# Fitting a nanobody to ribosomal protein bL17

The target, large ribosomal subunit protein bL17: MAYRKLGRDSSARKALLRSILTSFFAHGRIETTEAKAKETASLADQMITLAKRGDLHARRQVLSFLMDEEVTKKLFDIIAPKYQERQGGYTRVLKLGPRRGDAAPMAILELV

The starting nanobody: EVQLVESGGGLVKPGGSLRLSCAASGFTSDFKYLAWFRQAPGKEREFVSAIIQDVFTLYADSVKGRFTISRDNAKNSLYLQMNSLRAEDTAVYYCARSKRTGDVLNPEEFKYWGQGTLVTVSS

Predicted starting complex, target first:
């Protein structure tokens, strides 16, 4: 019986990705598992695309996900303007190999 | 090889509701964006809503609060619950998917489209 696990897993996954993405924009790079880095990269690219538009609707939607006013402001005012001449590909994933313990493949996600 | 098939369109009175479905078949892994667009007569295809990586939902300002996007991974299906329908919502609704990131609001980012389902909102 997995329906509660699936719902709880989905909510927990969203909270984790929000935390990782918020930290990523705050610092410009993060270390995490390769799978999470790739998922976060996809979200980060879309968030930067919305921030390049700069309108109030885009800002509200980004804030509703990040739930962090200071990081959202940094994304719109500082990060996104650096990419006005670029169409996509705002992040890169640098593979680090397996970590100790469970041997999970690790990576660094950073702004290009 | 990927097929997307929309259903659930029809005629409804203003204030009514419809639920659109989009079934996907074929090879369906690696999609980054799952989206709904619509095209009214004489207008360009416009963004309605999307899910990104199953966690980030977006809505056009005109439908926010009235439409809800969702998916069922077990059935490989995407849904659009449309409430409080208005005459301005009359359009052919298309589901779309993309394997790459970009501007989800831009239909050119999407290579995989259904054939569309007609929604008519009229008295």
């Amino acid at each position: 019986m997995a329906y509660r696990k699936l719902g709880r897993d989905s909510s927990a996954r969203k909270a984790l990705l929000r935390s990782i993405l918020t930290s990523f924009f705050a610092h410009g790079r993060i270390e995490t598992t390769e799978a999470k880095a790739k998922e976060t990269a996809s979200l980060a690219d879309q968030m930067i695309t919305l921030a390049k538009r700069g309108d109030l609707h885009a800002r509200r939607q980004v804030l509703s996900f990040l739930m962090d006013e200071e990081v959202t402001k940094k994304l719109f005012d500082i990060i996104a303007p650096k990419y006005q001449e670029r169409q996509g590909g705002y992040t890169r994933v640098l593979k680090l190999g397996p970590r100790r313990g469970d041997a999970a493949p690790m990576a660094i996600l950073e702004l290009v | 090889e990927v097929q997307l098939v929309e259903s659930g369109g029809g005629l409804v009175k203003p204030g009514g509701s419809l639920r659109l479905s989009c079934a996907a078949s074929g090879f369906t892994s690696d999609f980054k964006y799952l989206a709904w667009f619509r095209q009214a007569p004489g207008k360009e295809r416009e963004f309605v809503s999307a899910i990104i990586q199953d966690v980030f939902t977006l809505y056009a300002d005109s439908v926010k609060g009235r439409f809800t996007i969702s998916r069922d991974n077990a059935k490989n299906s995407l849904y659009l619950q449309m409430n409080s329908l208005r005459a301005e919502d009359t359009a052919v609704y298309y589901c779309a998917r993309s394997k790459r990131t970009g501007d989800v609001l831009n239909p050119e980012e999407f290579k995989y489209w259904g054939q569309g389902t007609l929604v008519t909102v009229s008295s």

The site was largely helical, with hydrophobic target residues L17, L43, M47, L50 and F65 among polar ones such as R13, E39, S42, Q46, H57 and Q61. The nanobody initially covered the hydrophobic patch with CDR2, while CDR1 and CDR3 reached toward target Q46 and its neighbours.

Nothing here was measured experimentally; all structures and binding effects were computational predictions. Numbering runs sequentially along each chain, not by an antibody scheme. Every mutation was in the nanobody, made on the best design so far, the incumbent.

## 1. F56→H

F56→H was predicted to diminish binding sharply. This CDR2 phenylalanine had rested against target L43, M47, L50, Q61 and F65, whereas the mutant could not be placed reliably. A smaller, polar ring probably suited that greasy surface poorly.

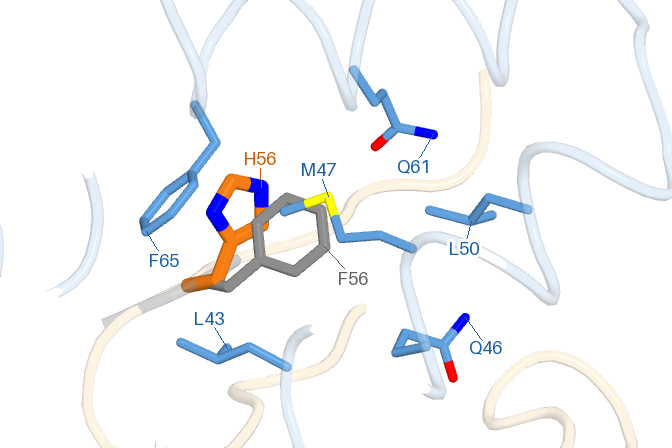
F56→H overlaid on the earlier pose near target L43, M47, L50 and F65, with the old side chain gray, the new one orange and target residues blue. These views use one predicted model apiece and draw its polar contacts as dashes; some don't hold up in repeat predictions, and the text doesn't count them.

## 2. F56→W + L105→V

Predicted binding was greatly reduced by F56→W + L105→V. Before the change, F56 had occupied the hydrophobic patch and CDR3's L105 had leaned on target R53; afterward, no trustworthy pose emerged. Tryptophan may have been too bulky, but the two effects could not be separated.

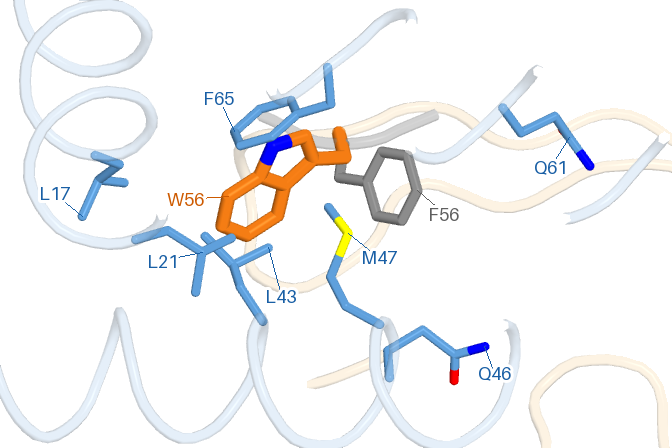
F56→W overlaid on the earlier pose, among target L17, L43, M47 and F65.

## 3. V55→L

V55→L was predicted to be very harmful. The CDR2 valine had nestled among target K14, L17, L43 and F65, and with leucine the nanobody's position became uncertain. Both side chains are hydrophobic, which suggested a problem of size or shape.

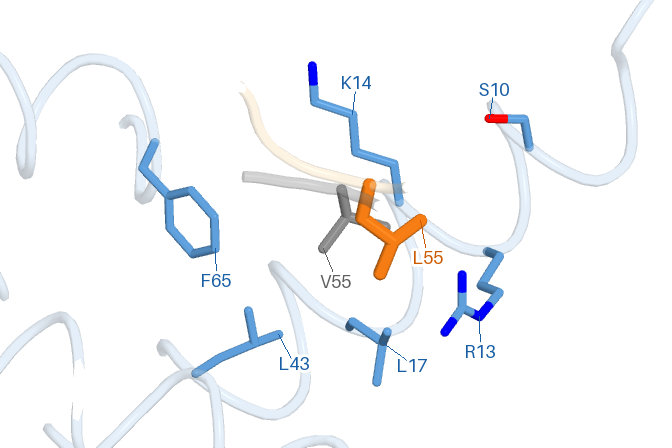
V55→L beside target K14, L17, L43 and F65.

## 4. K32→R

K32→R greatly improved predicted binding, and the mutant became the incumbent. The CDR1 lysine had only grazed target S42, while arginine sat near target R13, a pairing of positive charges that did not explain the gain.

The surroundings shifted too. Binder Y33 moved its hydrogen bond from target Q46 to S42, which also gained a bond from binder Q53 and lost contact with binder T101. Binder L58 settled against target Q46. The benefit may have come from this rearrangement.

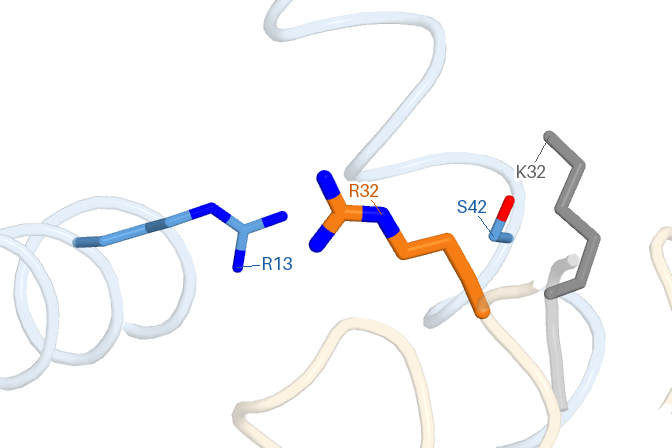
K32→R near target R13 and S42.

## 5. Y33→H + I52→L

Together, Y33→H + I52→L reduced predicted binding. The CDR1 histidine kept the hydrogen bond to target S42, and the CDR2 leucine still met target L43 and Q46. Among several shifts elsewhere, binder V55 lost touch with target L43. Poorer packing was plausible, though neither mutation could be singled out.

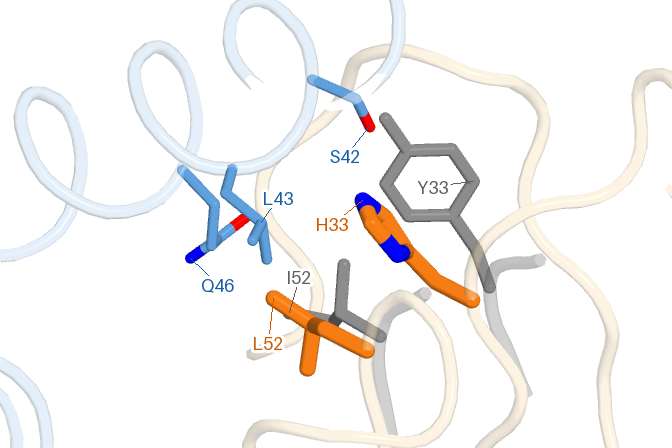
Y33→H + I52→L with target S42, L43 and Q46.

## 6. Y59→T

Y59→T was predicted to diminish binding. The backbone of this CDR2 tyrosine had hydrogen-bonded to target H57 and Q61, whereas threonine made no lasting contact. Binder F56, L58 and D61 also lost interactions, although F56 picked up target Q61. The tyrosine side chain may have helped hold this stretch in position.

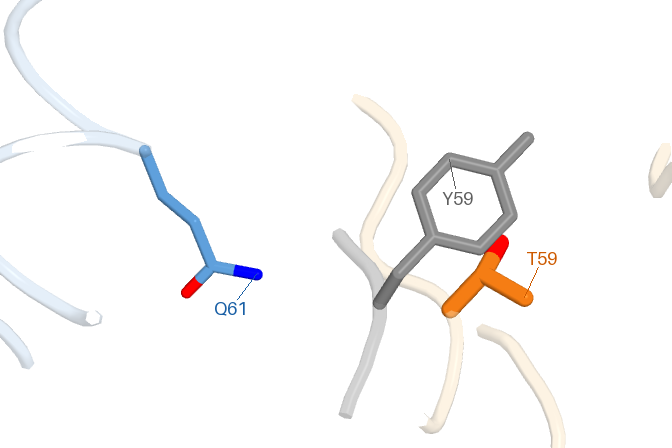
Y59→T next to target Q61.

## 7. I52→L + V55→L

With I52→L + V55→L, predicted binding fell steeply. Both original CDR2 residues had touched target L43 and its surroundings, and the mutant had no dependable pose. V55→L had behaved similarly alone, so it may have been enough to cause the loss.

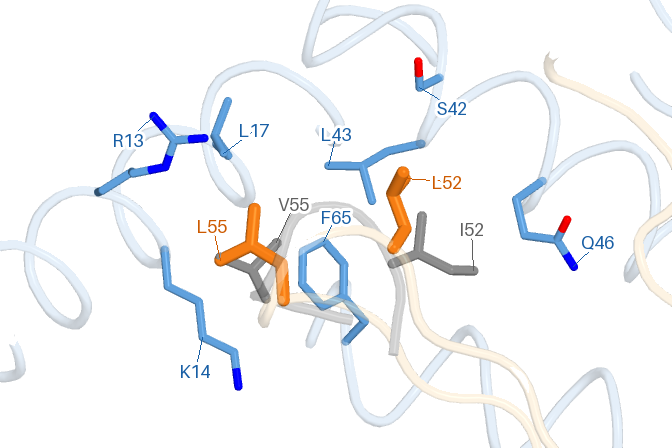
I52→L + V55→L among target K14, L17, L43, Q46 and F65.

## 8. G102→R

G102→R was predicted to boost binding and was carried forward. This CDR3 position kept its backbone hydrogen bond to target T49, and the new side chain reached G88 in a target loop. Arginine's length apparently extended the interface without disturbing it.

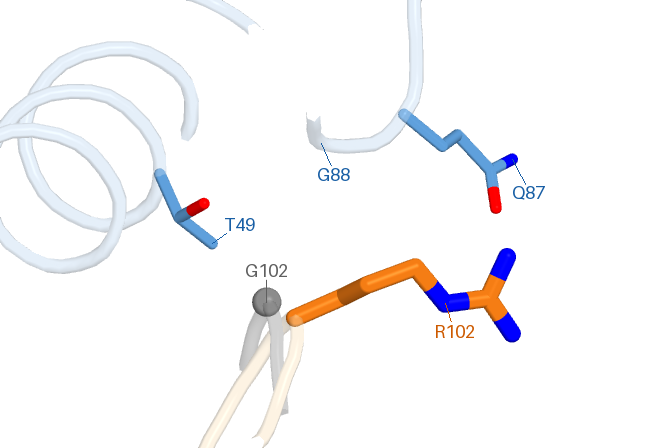
G102→R with target T49, Q87 and G88.

## 9. F56→L

Predicted binding was strongly reduced by F56→L. Phenylalanine had spanned target L43, M47, L50 and F65, but leucine retained only M47, and binder I52 and Q53 lost contacts too. Hydrophobicity alone seemed insufficient without the ring's broad face.

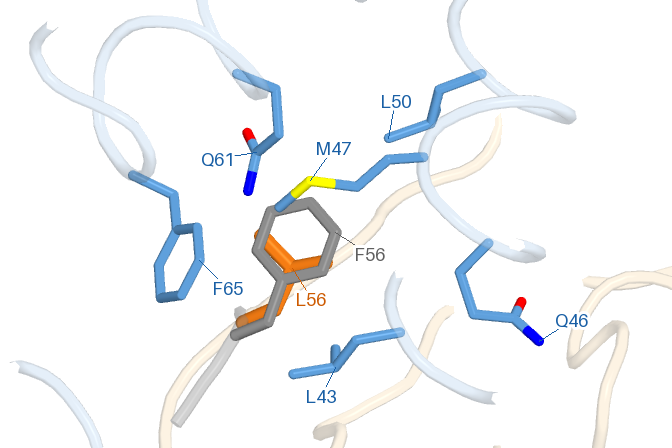
F56→L facing target L43, M47, L50 and F65.

## 10. Q53→H

Q53→H left predicted binding essentially unchanged, so the incumbent stayed. The CDR2 glutamine's side chain had hydrogen-bonded to target R13 and S42; histidine bonded to E39 and S42 instead, while preserving the backbone bond to R13. One polar arrangement apparently substituted for another.

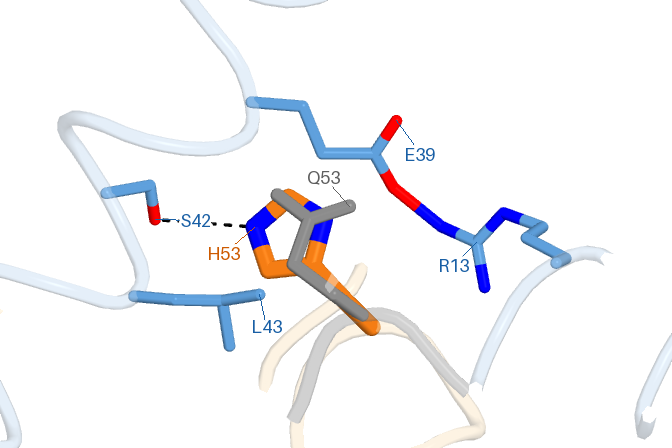
Q53→H among target R13, E39, S42 and L43.

## 11. Y59→L

Y59→L was predicted to be severely harmful. The backbone bonds to target H57 and Q61 survived, and only the contact between binder Q53 and target E39 disappeared. That hardly explained so large a loss, though a role for tyrosine in supporting CDR2 would fit both replacements.

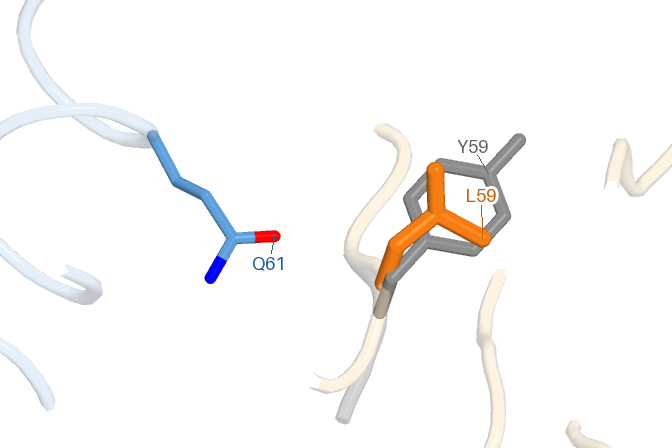
Y59→L beside target Q61.

## 12. E109→D

E109→D was predicted to be harmless, but offered no advantage and was not kept. Neither acid at this CDR3 position engaged the target consistently. Binder Y33 and T101 gained contacts with target Q46, to no evident benefit.

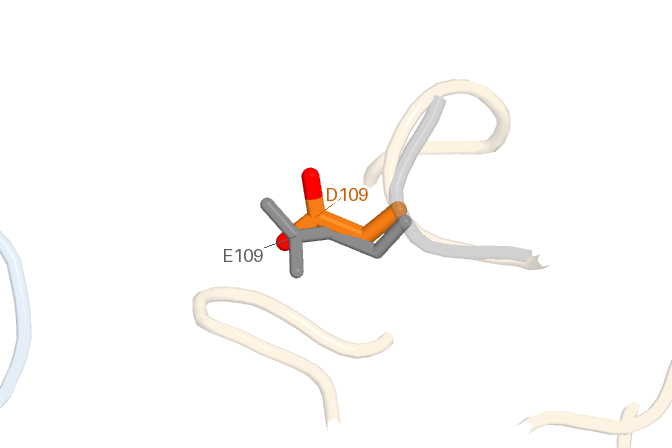
E109→D, with no target residue close enough to draw.

## 13. Q53→Y

A large reduction in predicted binding followed Q53→Y. Tyrosine lay against target E39, S42 and L43 and kept the backbone bond to R13, but glutamine's side-chain hydrogen bonds were gone. Since the tolerated histidine had retained a bond to target S42, compact hydrogen bonding seemed more valuable here than aromatic bulk.

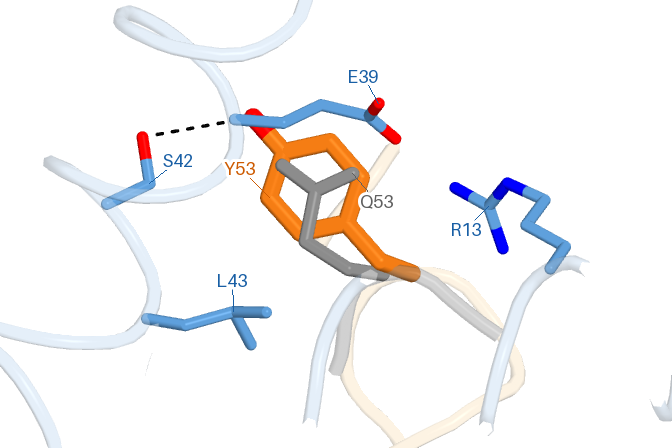
Q53→Y with target R13, E39, S42 and L43.

## 14. I52→E

I52→E was predicted to weaken binding greatly. Isoleucine had sat against target L43 and Q46, and the mutant found no convincing placement. Burying a carboxylate beside a leucine probably cost too much in lost hydration.

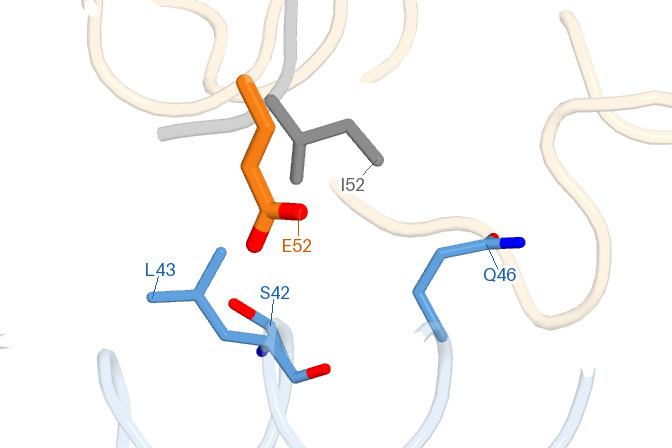
I52→E overlaid on the earlier pose, near target S42, L43 and Q46.

## 15. S29→D + R32→K

S29→D + R32→K improved predicted binding, and this CDR1 pair entered the incumbent. Position 29 had no persistent target contact before or after. The restored lysine remained near target R13 and lacked the salt bridge that arginine had by then formed with target E39.

These contacts did not account for the gain. Aspartate might have eased the local excess of positive charge, but it was never tested alone.

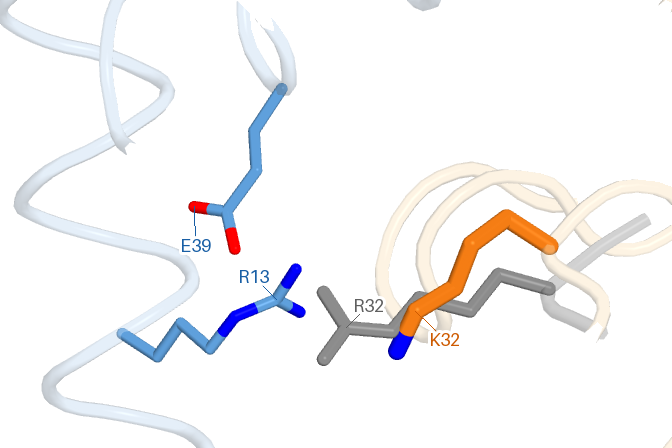
R32→K near target R13 and E39.

## 16. T57→N + D103→E

Predicted binding dropped sharply with T57→N + D103→E. Position 57 in CDR2 merely brushed target Q61 either way. In CDR3, aspartate had hydrogen-bonded to target Q46 and rested on T49, whereas glutamate scarcely met either. Binder V104 also lost its hold on target Q46, although binder Y33 and T101 gained contacts there. The longer acid may have displaced the loop, but its effect was not isolated.

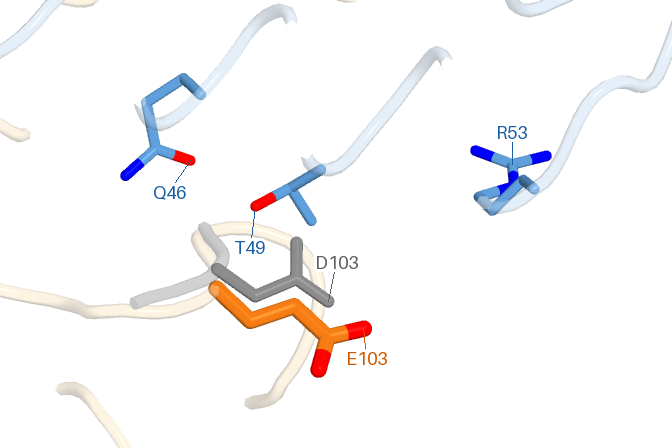
D103→E beside target Q46, T49 and R53.

## 17. R102→G

The reversion R102→G was predicted to diminish binding, so arginine stayed. Glycine preserved the backbone bond to target T49 but gave up target G88, and binder D103 lost its hydrogen bond to target Q46. This agreed with the earlier inference that the side chain itself contributed.

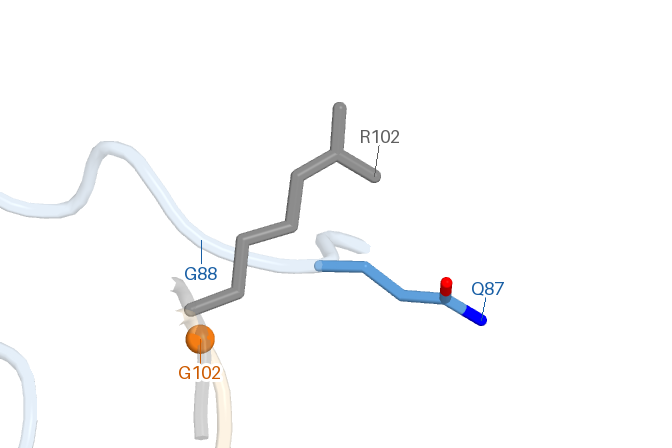
R102→G with target Q87 and G88.

## The resulting design and what the target favored

The best design overall came from mutant 15: EVQLVESGGGLVKPGGSLRLSCAASGFTDDFKYLAWFRQAPGKEREFVSAIIQDVFTLYADSVKGRFTISRDNAKNSLYLQMNSLRAEDTAVYYCARSKRTRDVLNPEEFKYWGQGTLVTVSS

It differed from the start by S29→D + G102→R, position 32 having returned to lysine. Its predicted binding was greatly improved over the starting nanobody's, and its interface was modelled with confidence.

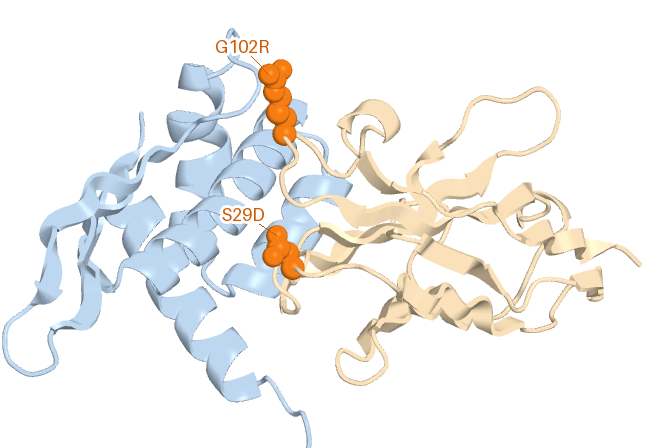
The final complex, with the target pale blue, the nanobody pale orange and the side chains changed by S29→D + G102→R as orange spheres.

The predictions favored a closely fitted hydrophobic CDR2: isoleucine at 52 against target L43, a small valine at 55 beside target L17, and phenylalanine at 56 across target L43, M47, L50 and F65. Around that core, they favored a hydrogen-bonding glutamine or histidine at 53 and tyrosine at 59, whose backbone met target H57 and Q61. In CDR3, they favored arginine at 102 reaching target G88, and the best design kept D103 and V104 bonded to target Q46. The preference in CDR1 was less clear, with arginine at 32 predicted to be helpful alone, yet later surpassed by D29 with K32.

The changes to avoid, on these predictions, were charge at 52, tyrosine at 53, extra bulk at 55, a smaller or more polar residue at 56, and loss of the ring at 59. Tryptophan at 56 and glutamate at 103 were also suspect, though each was tried only alongside another mutation.